# Antibody substitutions against ribosomal RNA large subunit methyltransferase H

The target, bacterial ribosomal RNA large subunit methyltransferase H: MKIHIVVVGKPKLAYAKQGFAEYLSRLQRLHTVRVTHIADKHAYNSGEILAVTHGSVRIVLEIEGKQYDSEALAKFLKHREIDSKEISILIGGPEGLPADVRNQANYLWSLGKHTLPHDLAMVVTLEALYRTSTINAGLPYHK

The starting antibody Fv: VH: QITLKESGPTLVKPTQTLTLTCTFSGFSEPADDIEISWIRQPPGKALEWLASILDEEFENYNPSLKSRLTVTKDTSKNQVVLTMTNMDPVDTATYYCARDIKMLFVYWGQGTLVTVSS VL: DIQMTQSPSSLSTSVGDRVTITCRASQDVEKKLAWYQQKPGKAPKLLIYDASNLQSGVASRFSGSGSGTDFTFTISSLQPEDVATYFCQQYVDYPFTFGQGTKLEIK

Computed backbone of the complex, before any changes:
Amino acid sequence: MKIHIVVVGKPKLAYAKQGFAEYLSRLQRLHTVRVTHIADKHAYNSGEILAVTHGSVRIVLEIEGKQYDSEALAKFLKHREIDSKEISILIGGPEGLPADVRNQANYLWSLGKHTLPHDLAMVVTLEALYRTSTINAGLPYHK
Amino acid sequence: QITLKESGPTLVKPTQTLTLTCTFSGFSEPADDIEISWIRQPPGKALEWLASILDEEFENYNPSLKSRLTVTKDTSKNQVVLTMTNMDPVDTATYYCARDIKMLFVYWGQGTLVTVSS
Amino acid sequence: DIQMTQSPSSLSTSVGDRVTITCRASQDVEKKLAWYQQKPGKAPKLLIYDASNLQSGVASRFSGSGSGTDFTFTISSLQPEDVATYFCQQYVDYPFTFGQGTKLEIK
Repeated sequence: MKIHIVVVGKPKLAYAKQGFAEYLSRLQRLHTVRVTHIADKHAYNSGEILAVTHGSVRIVLEIEGKQYDSEALAKFLKHREIDSKEISILIGGPEGLPADVRNQANYLWSLGKHTLPHDLAMVVTLEALYRTSTINAGLPYHK
Repeated sequence: QITLKESGPTLVKPTQTLTLTCTFSGFSEPADDIEISWIRQPPGKALEWLASILDEEFENYNPSLKSRLTVTKDTSKNQVVLTMTNMDPVDTATYYCARDIKMLFVYWGQGTLVTVSS
Repeated sequence: DIQMTQSPSSLSTSVGDRVTITCRASQDVEKKLAWYQQKPGKAPKLLIYDASNLQSGVASRFSGSGSGTDFTFTISSLQPEDVATYFCQQYVDYPFTFGQGTKLEIK
């Protein structure tokens, strides 16, 4: 399926650079994955963020969103693959995404109730996507 | 014999909350694979998509109405429930539930006319 | 939101005539365009999807064409049972939006 990772900024810490690259590489073996990094100075430009995600299903990372389990997310992604839709995963900066972007979200996804550092949130998001993708692919990663 | 049927009140007063239930049956897929949409049609006007729900956790709303809508699904009862708050006379419409396949509405309920009036 | 505009708003022709209805989108919808038939007091029925693909069980006299912003729906030879209102729908982007409808009547 087509996945677009839209994230404000880039991983800065060594562990996060490595983790992001590792799970991105794994995702790219299972899907057509592209990444757009929004510059920090454009973090509040809702027009730019909405333009790069036009025509896709927008899943916004939000602490107040739904905490999807891996099997539920896997089923959802399988349905969207049948639709032939691109999925955009939007990861905001430390202050989150603009309200206009959140209002245009089709789904709000929470990684949990605890606030995560931005670098760690990027890695956790990609790992969660990989885990759900292994369920659909029948790979032994998810137990 | 695939069926969808809308049920609920046909008359609602302004400011009240509308609650509609869609009961579906006859599909071969499990209930948590049956994506259902709510669509309304004001008299003599175009259809308007309101909300969709795949399972009990993946709901999606029309942004223009998002603050007024809640959709829930009970897969054990084959039911989807739409709640719309703060009803106004402009919300008078026939409300349909439909089976959403590839973002197309293939099977429809018969619809229920909801009139919003003092 | 993507606006869908149909033309004409109503049409009256004879049995056996060729019927043409157009739909214009305010933005590029690729080929993600469907056509529905709605008879009075009934729910819509899907006829055409992806601009030109006939839904299963739909008569071959119905056809569709177009891409981008301009689309055409055709009935090659009008039958009495085709009296209905016809709607287009885009499904390229949320919210999904519908045309206002074209009411088709027989003289």

The site on the target combines a helical stretch (including A72, L73, K75, F76, H79 and R80), strand residue Y107, and loops around H54, Y68, K85 and N106. Numbering is sequential along each chain and follows no antibody scheme.

All structures and outcomes here are model predictions rather than laboratory findings. Each trial modifies the reference, meaning the best design so far, and is compared with it.

## Heavy-chain E59→R + light-chain Y94→P

Heavy-chain E59 forms a salt bridge with target K66, and light-chain Y94 rests against target N106. What happens with arginine and proline in their places?

The variant scores far below the reference and is dropped. No reliable binding pose emerges. Charge reversal beside the lysine or a proline-distorted loop could each be responsible.

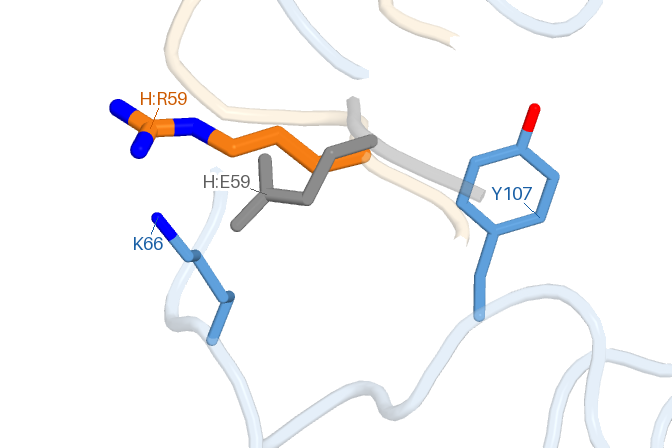
Heavy-chain E59→R beside target K66 and Y107, with the old side chain gray, the new one orange and target residues blue. Only one of the repeated predictions is pictured each time, with dashes for its possible hydrogen bonds; the text follows the consensus of the predictions, so the two can differ.

## Heavy-chain N60→T

Heavy-chain N60 hydrogen-bonds to target N106 and lies against N106 and Y107. How does threonine compare?

It is predicted to bind better, and T60 enters the reference. Threonine keeps those contacts and adds a hydrogen bond to the backbone of target N106, although heavy-chain M103 loses touch with target D83. The short, branched side chain probably holds its hydroxyl well placed for that backbone.

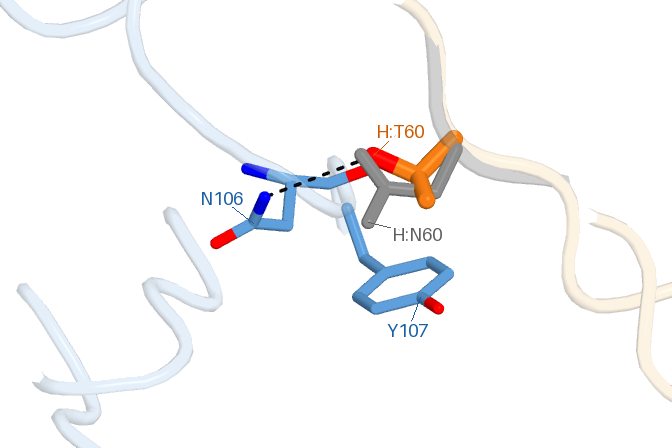
Heavy-chain N60→T with target N106 and Y107.

## Heavy-chain L54→Y + light-chain Y91→W

Heavy-chain L54 sits against target F76 and H79, while light-chain Y91 only grazes target K85. What do larger, aromatic side chains do here?

Predicted binding is about the same, so the reference stays. Both new residues repeat the old contacts, suggesting that the extra bulk finds little to grip. Elsewhere, some polar contacts form and others break.

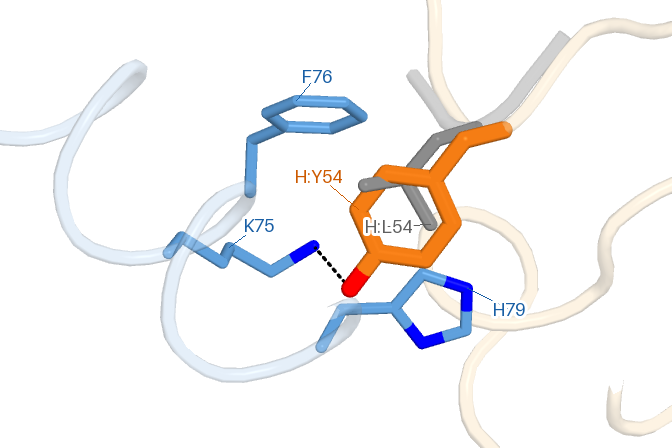
Heavy-chain L54→Y with target K75, F76 and H79.

## Heavy-chain F58→L

Heavy-chain F58 nestles among target Y68, A72, L73, F76 and Y107. Can leucine take its place?

This variant is predicted to bind far worse, and F58 stays. The antibody has no dependable placement. Leucine is hydrophobic too, but probably cannot cover this patch as a broad, flat ring does.

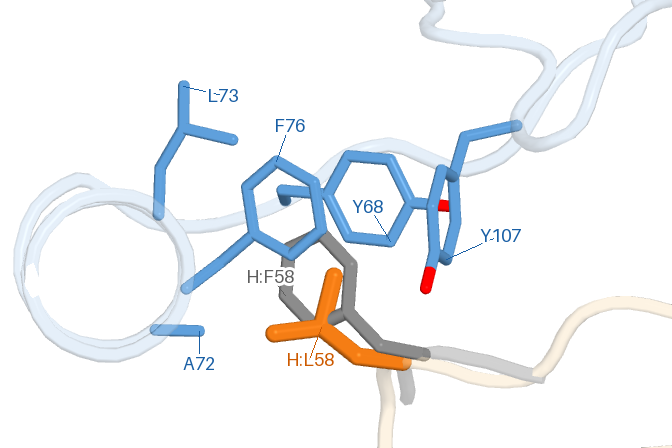
Heavy-chain F58→L among target Y68, A72, L73, F76 and Y107.

## Heavy-chain F58→Y

Tyrosine retains the ring that heavy-chain F58 sets into that hydrophobic patch and adds a hydroxyl. How does it fare?

It scores far below the reference and is set aside. With the pose uncertain, one plausible reading is that the hydroxyl finds neither room nor a hydrogen-bond partner.

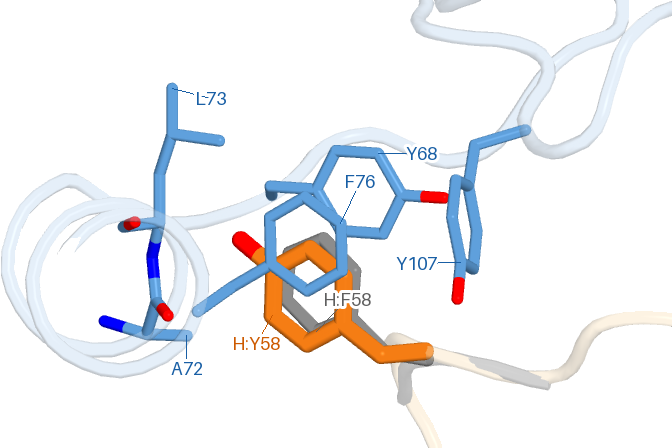
Heavy-chain F58→Y, laid onto the reference pose, among target Y68, A72, L73, F76 and Y107.

## Heavy-chain F58→K

What if a flexible, charged lysine replaces heavy-chain F58 against the same aromatic and aliphatic target residues?

The design is predicted to bind far worse, leaving the reference unchanged. No trustworthy pose is found. Burying a charge is likely costly, and nearby target R80 may repel it.

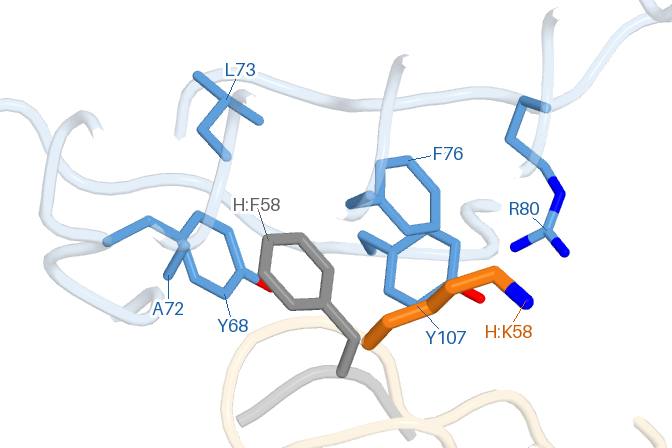
Heavy-chain F58→K, laid onto the reference pose, with target Y68, A72, L73, F76, R80 and Y107.

## Heavy-chain F58→I

Isoleucine offers a branched, nonpolar alternative to heavy-chain F58. Does it suit the patch around target L73 and F76?

The variant scores far below the reference, which keeps F58, and its pose is unresolved. Together, the substitutions here suggest that the patch needs phenylalanine's shape as well as its nonpolar character.

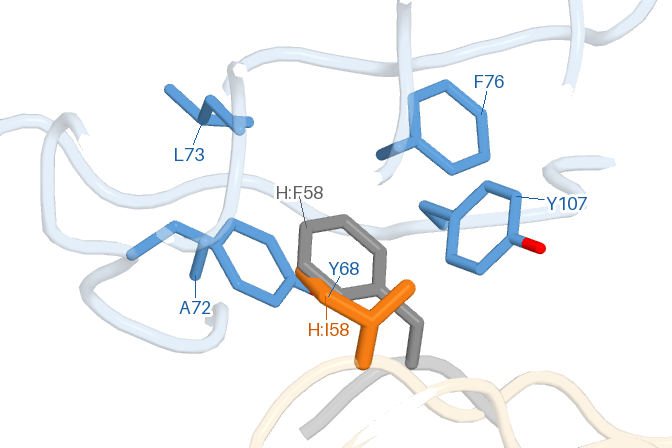
Heavy-chain F58→I among target Y68, A72, L73, F76 and Y107.

## Heavy-chain E59→D + light-chain D93→E

Heavy-chain E59 pairs with target K66, while light-chain D93 hydrogen-bonds to target H54 and touches H54 and G55. What follows from shortening one acid and lengthening the other?

The pair scores about level with the reference and is not carried forward. Heavy-chain D59 keeps the salt bridge. Light-chain E93 gains a salt bridge to target R58 and a hydrogen bond to the G55 backbone, but stops packing against H54. Heavy-chain T60 also loses a hydrogen bond to target N106, so gains and losses may cancel.

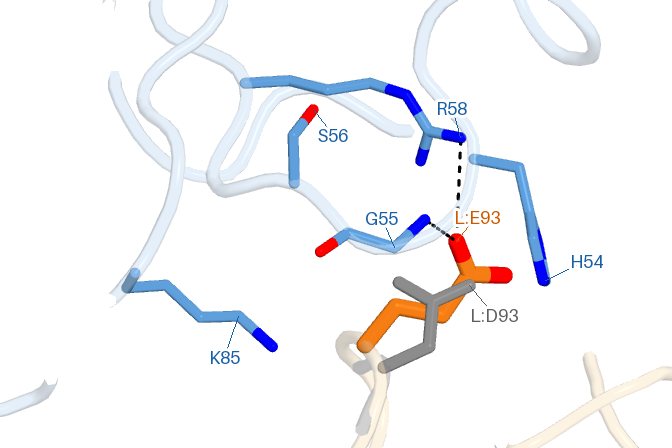
Light-chain D93→E with target H54, G55, S56, R58 and K85.

## Heavy-chain D33→N + light-chain V92→Y

Heavy-chain D33 touches and hydrogen-bonds to target H79, and light-chain V92 bonds through its backbone to target K85. How do asparagine and tyrosine perform?

Together they are predicted to bind better, and both join the reference. Heavy-chain N33 only brushes target K75 and H79. Light-chain Y92 keeps the backbone bond and now leans on target H54 and G55. That added packing may explain the gain, though this trial cannot separate the substitutions.

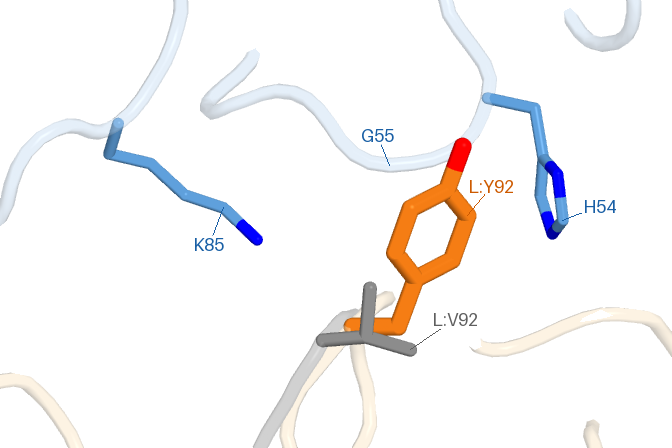
Light-chain V92→Y with target H54, G55 and K85.

## Heavy-chain T60→K + light-chain Q27→L

Heavy-chain T60 hydrogen-bonds to target N106, and light-chain Q27 to target H54. What is the effect of lysine and leucine?

The result scores far below the reference, and neither is kept. Heavy-chain K60 still touches target N106 and Y107, but loses the hydrogen bonds and brings positive charge close to target R80. Light-chain L27 hardly reaches target H54. Repulsion and lost bonds probably both contribute.

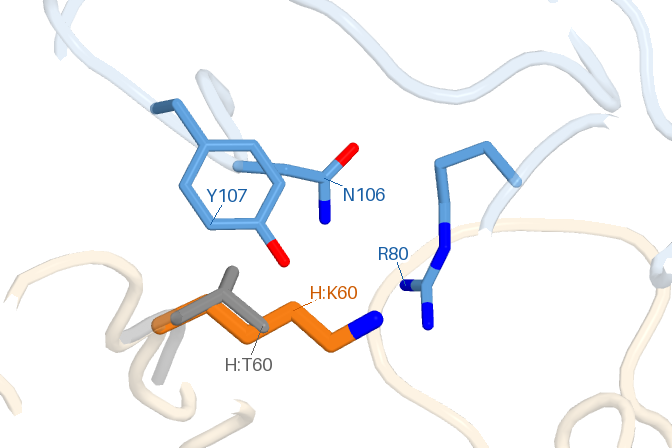
Heavy-chain T60→K with target R80, N106 and Y107.

## Light-chain Y92→S

Light-chain Y92 covers target H54 and G55 while its backbone bonds to target K85. Can a small serine do the same job?

Serine is predicted to bind worse, so Y92 remains. The backbone bond survives, but the ring's packing disappears, and light-chain D93 no longer packs against target H54. This supports a role for the tyrosine side chain itself.

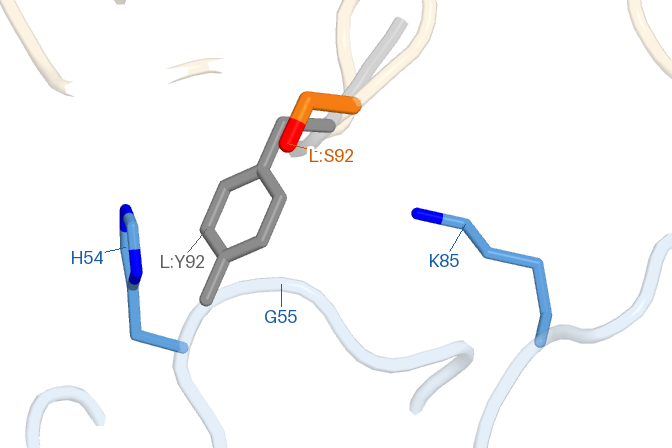
Light-chain Y92→S with target H54, G55 and K85.

## Heavy-chain E57→Y + T60→D

Heavy-chain E57 bonds through its backbone to target K66, touches Y68 and lies near the like-charged D69. Heavy-chain T60 engages target N106 and Y107. What do tyrosine and aspartate bring?

This combination scores far below the reference and is discarded. Without a reliable pose, contacts cannot explain why. Tyrosine might crowd the target loop, or aspartate might be costly to bury.

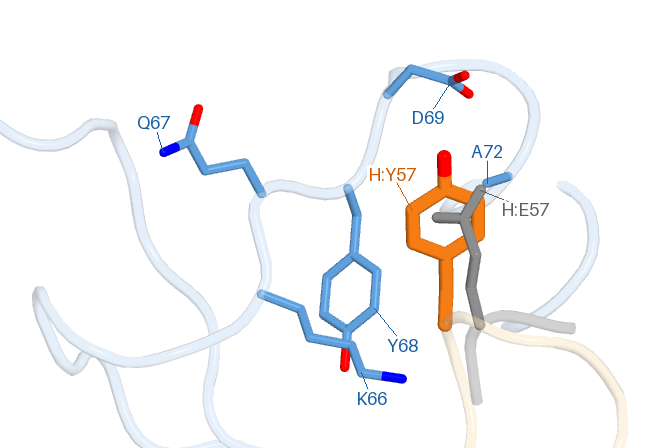
Heavy-chain E57→Y, laid onto the reference pose, with target K66, Q67, Y68, D69 and A72.

## Light-chain Q27→R + Y94→R

Light-chain Q27 hydrogen-bonds to target H54, and light-chain Y94 lies against target N106. How does arginine at both positions fare?

The variant is predicted to bind far worse, and the reference stands. No clear pose emerges. Both trials that replace light-chain Y94 fare badly, hinting that its ring matters, but neither changes it alone.

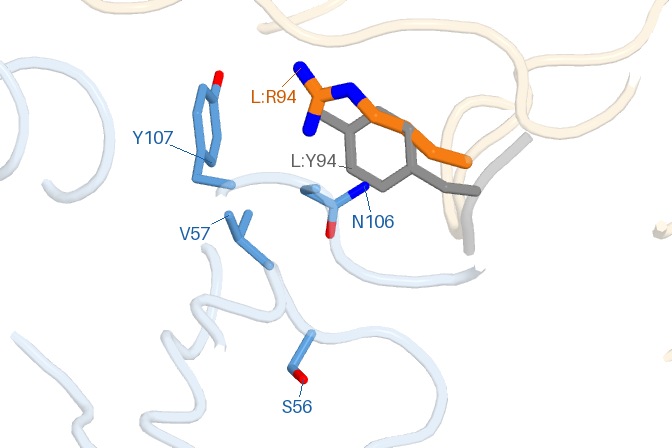
Light-chain Y94→R with target S56, V57, N106 and Y107.

## Heavy-chain D55→G

Heavy-chain D55 makes only glancing contact with target K75. What happens when glycine removes its side chain?

The design scores above the reference and replaces it. G55 stays just as marginal, but heavy-chain E57 gains a salt bridge to target K75. Glycine may let the loop settle more comfortably, or relieve crowding among its acidic residues.

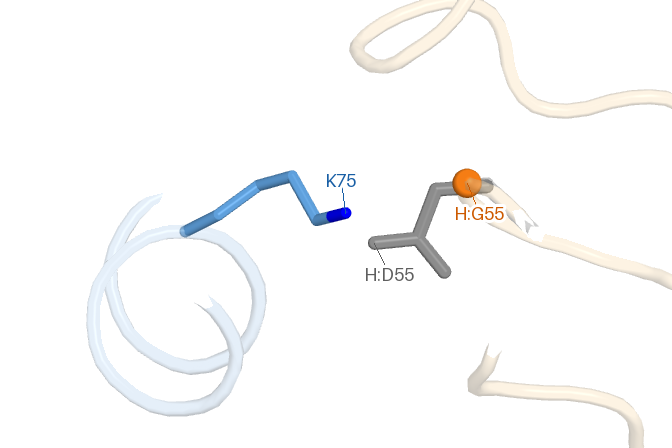
Heavy-chain D55→G beside target K75.

## Heavy-chain E57→R + D100→M

Heavy-chain E57 now pairs with target K75 while still contacting K66 and Y68. Heavy-chain D100 has no consistent target contact. How do arginine and methionine compare with these acids?

The pair is predicted to bind better and becomes the reference. Heavy-chain R57 gives up the salt bridge, keeps the target K66 and Y68 contacts, and hydrogen-bonds to the backbone of target Q67. Heavy-chain M100 also lacks steady contact. Elsewhere, heavy-chain M103 gains packing on target R80, while heavy-chain D32 and L54 lose theirs on target K75 and F76, respectively. Arginine may suit the loop beside acidic target D69, and methionine may act indirectly, but neither can be credited alone.

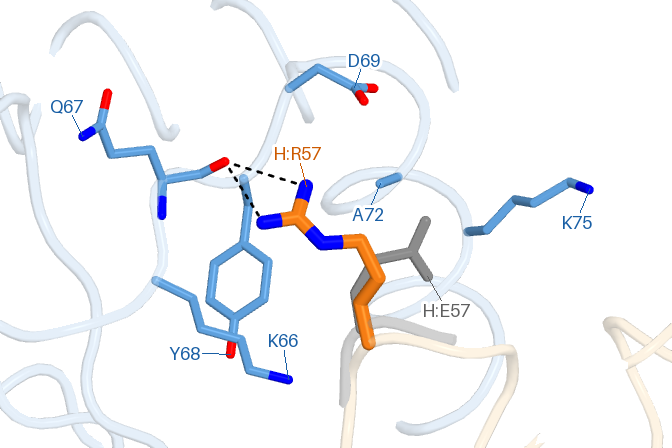
Heavy-chain E57→R with target K66, Q67, Y68, D69, A72 and K75.

## The resulting design

The best design overall carries heavy-chain D33→N + D55→G + E57→R + N60→T + D100→M and light-chain V92→Y. It is predicted to bind far better than the start, with a confidently modelled interface.

Its sequence: VH: QITLKESGPTLVKPTQTLTLTCTFSGFSEPADNIEISWIRQPPGKALEWLASILGERFETYNPSLKSRLTVTKDTSKNQVVLTMTNMDPVDTATYYCARMIKMLFVYWGQGTLVTVSS VL: DIQMTQSPSSLSTSVGDRVTITCRASQDVEKKLAWYQQKPGKAPKLLIYDASNLQSGVASRFSGSGSGTDFTFTISSLQPEDVATYFCQQYYDYPFTFGQGTKLEIK

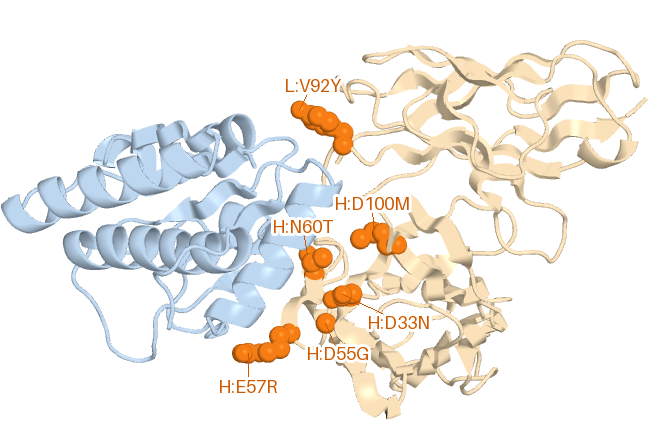
The whole final complex, with the target pale blue, the binder pale orange and side chains that differ from the start as orange spheres.

## What this target wants from a binder

The predictions favor an interface built around heavy-chain CDR-H2. The clearest preference is phenylalanine at heavy-chain 58, against target Y68, A72, L73, F76 and Y107. Around it on the heavy chain, they favor threonine at 60 for hydrogen bonding to target N106, and glycine at 55. Paired substitutions give less direct support for an acid at heavy-chain 59, facing target K66, and for heavy-chain R57 together with M100. Heavy-chain D32 and E35 form salt bridges with target K75 and R80, though neither is varied.

On the light chain, the predictions favor tyrosine at 92, over target H54 and G55, and more tentatively the retention of polar Q27 and aromatic Y94.

They disfavor aliphatic, hydroxyl-bearing or positively charged replacements for heavy-chain F58, and shrinking light-chain Y92 to serine. Positive charge at heavy-chain 59 and either charge at heavy-chain 60 also look best avoided, although each appears only alongside another substitution.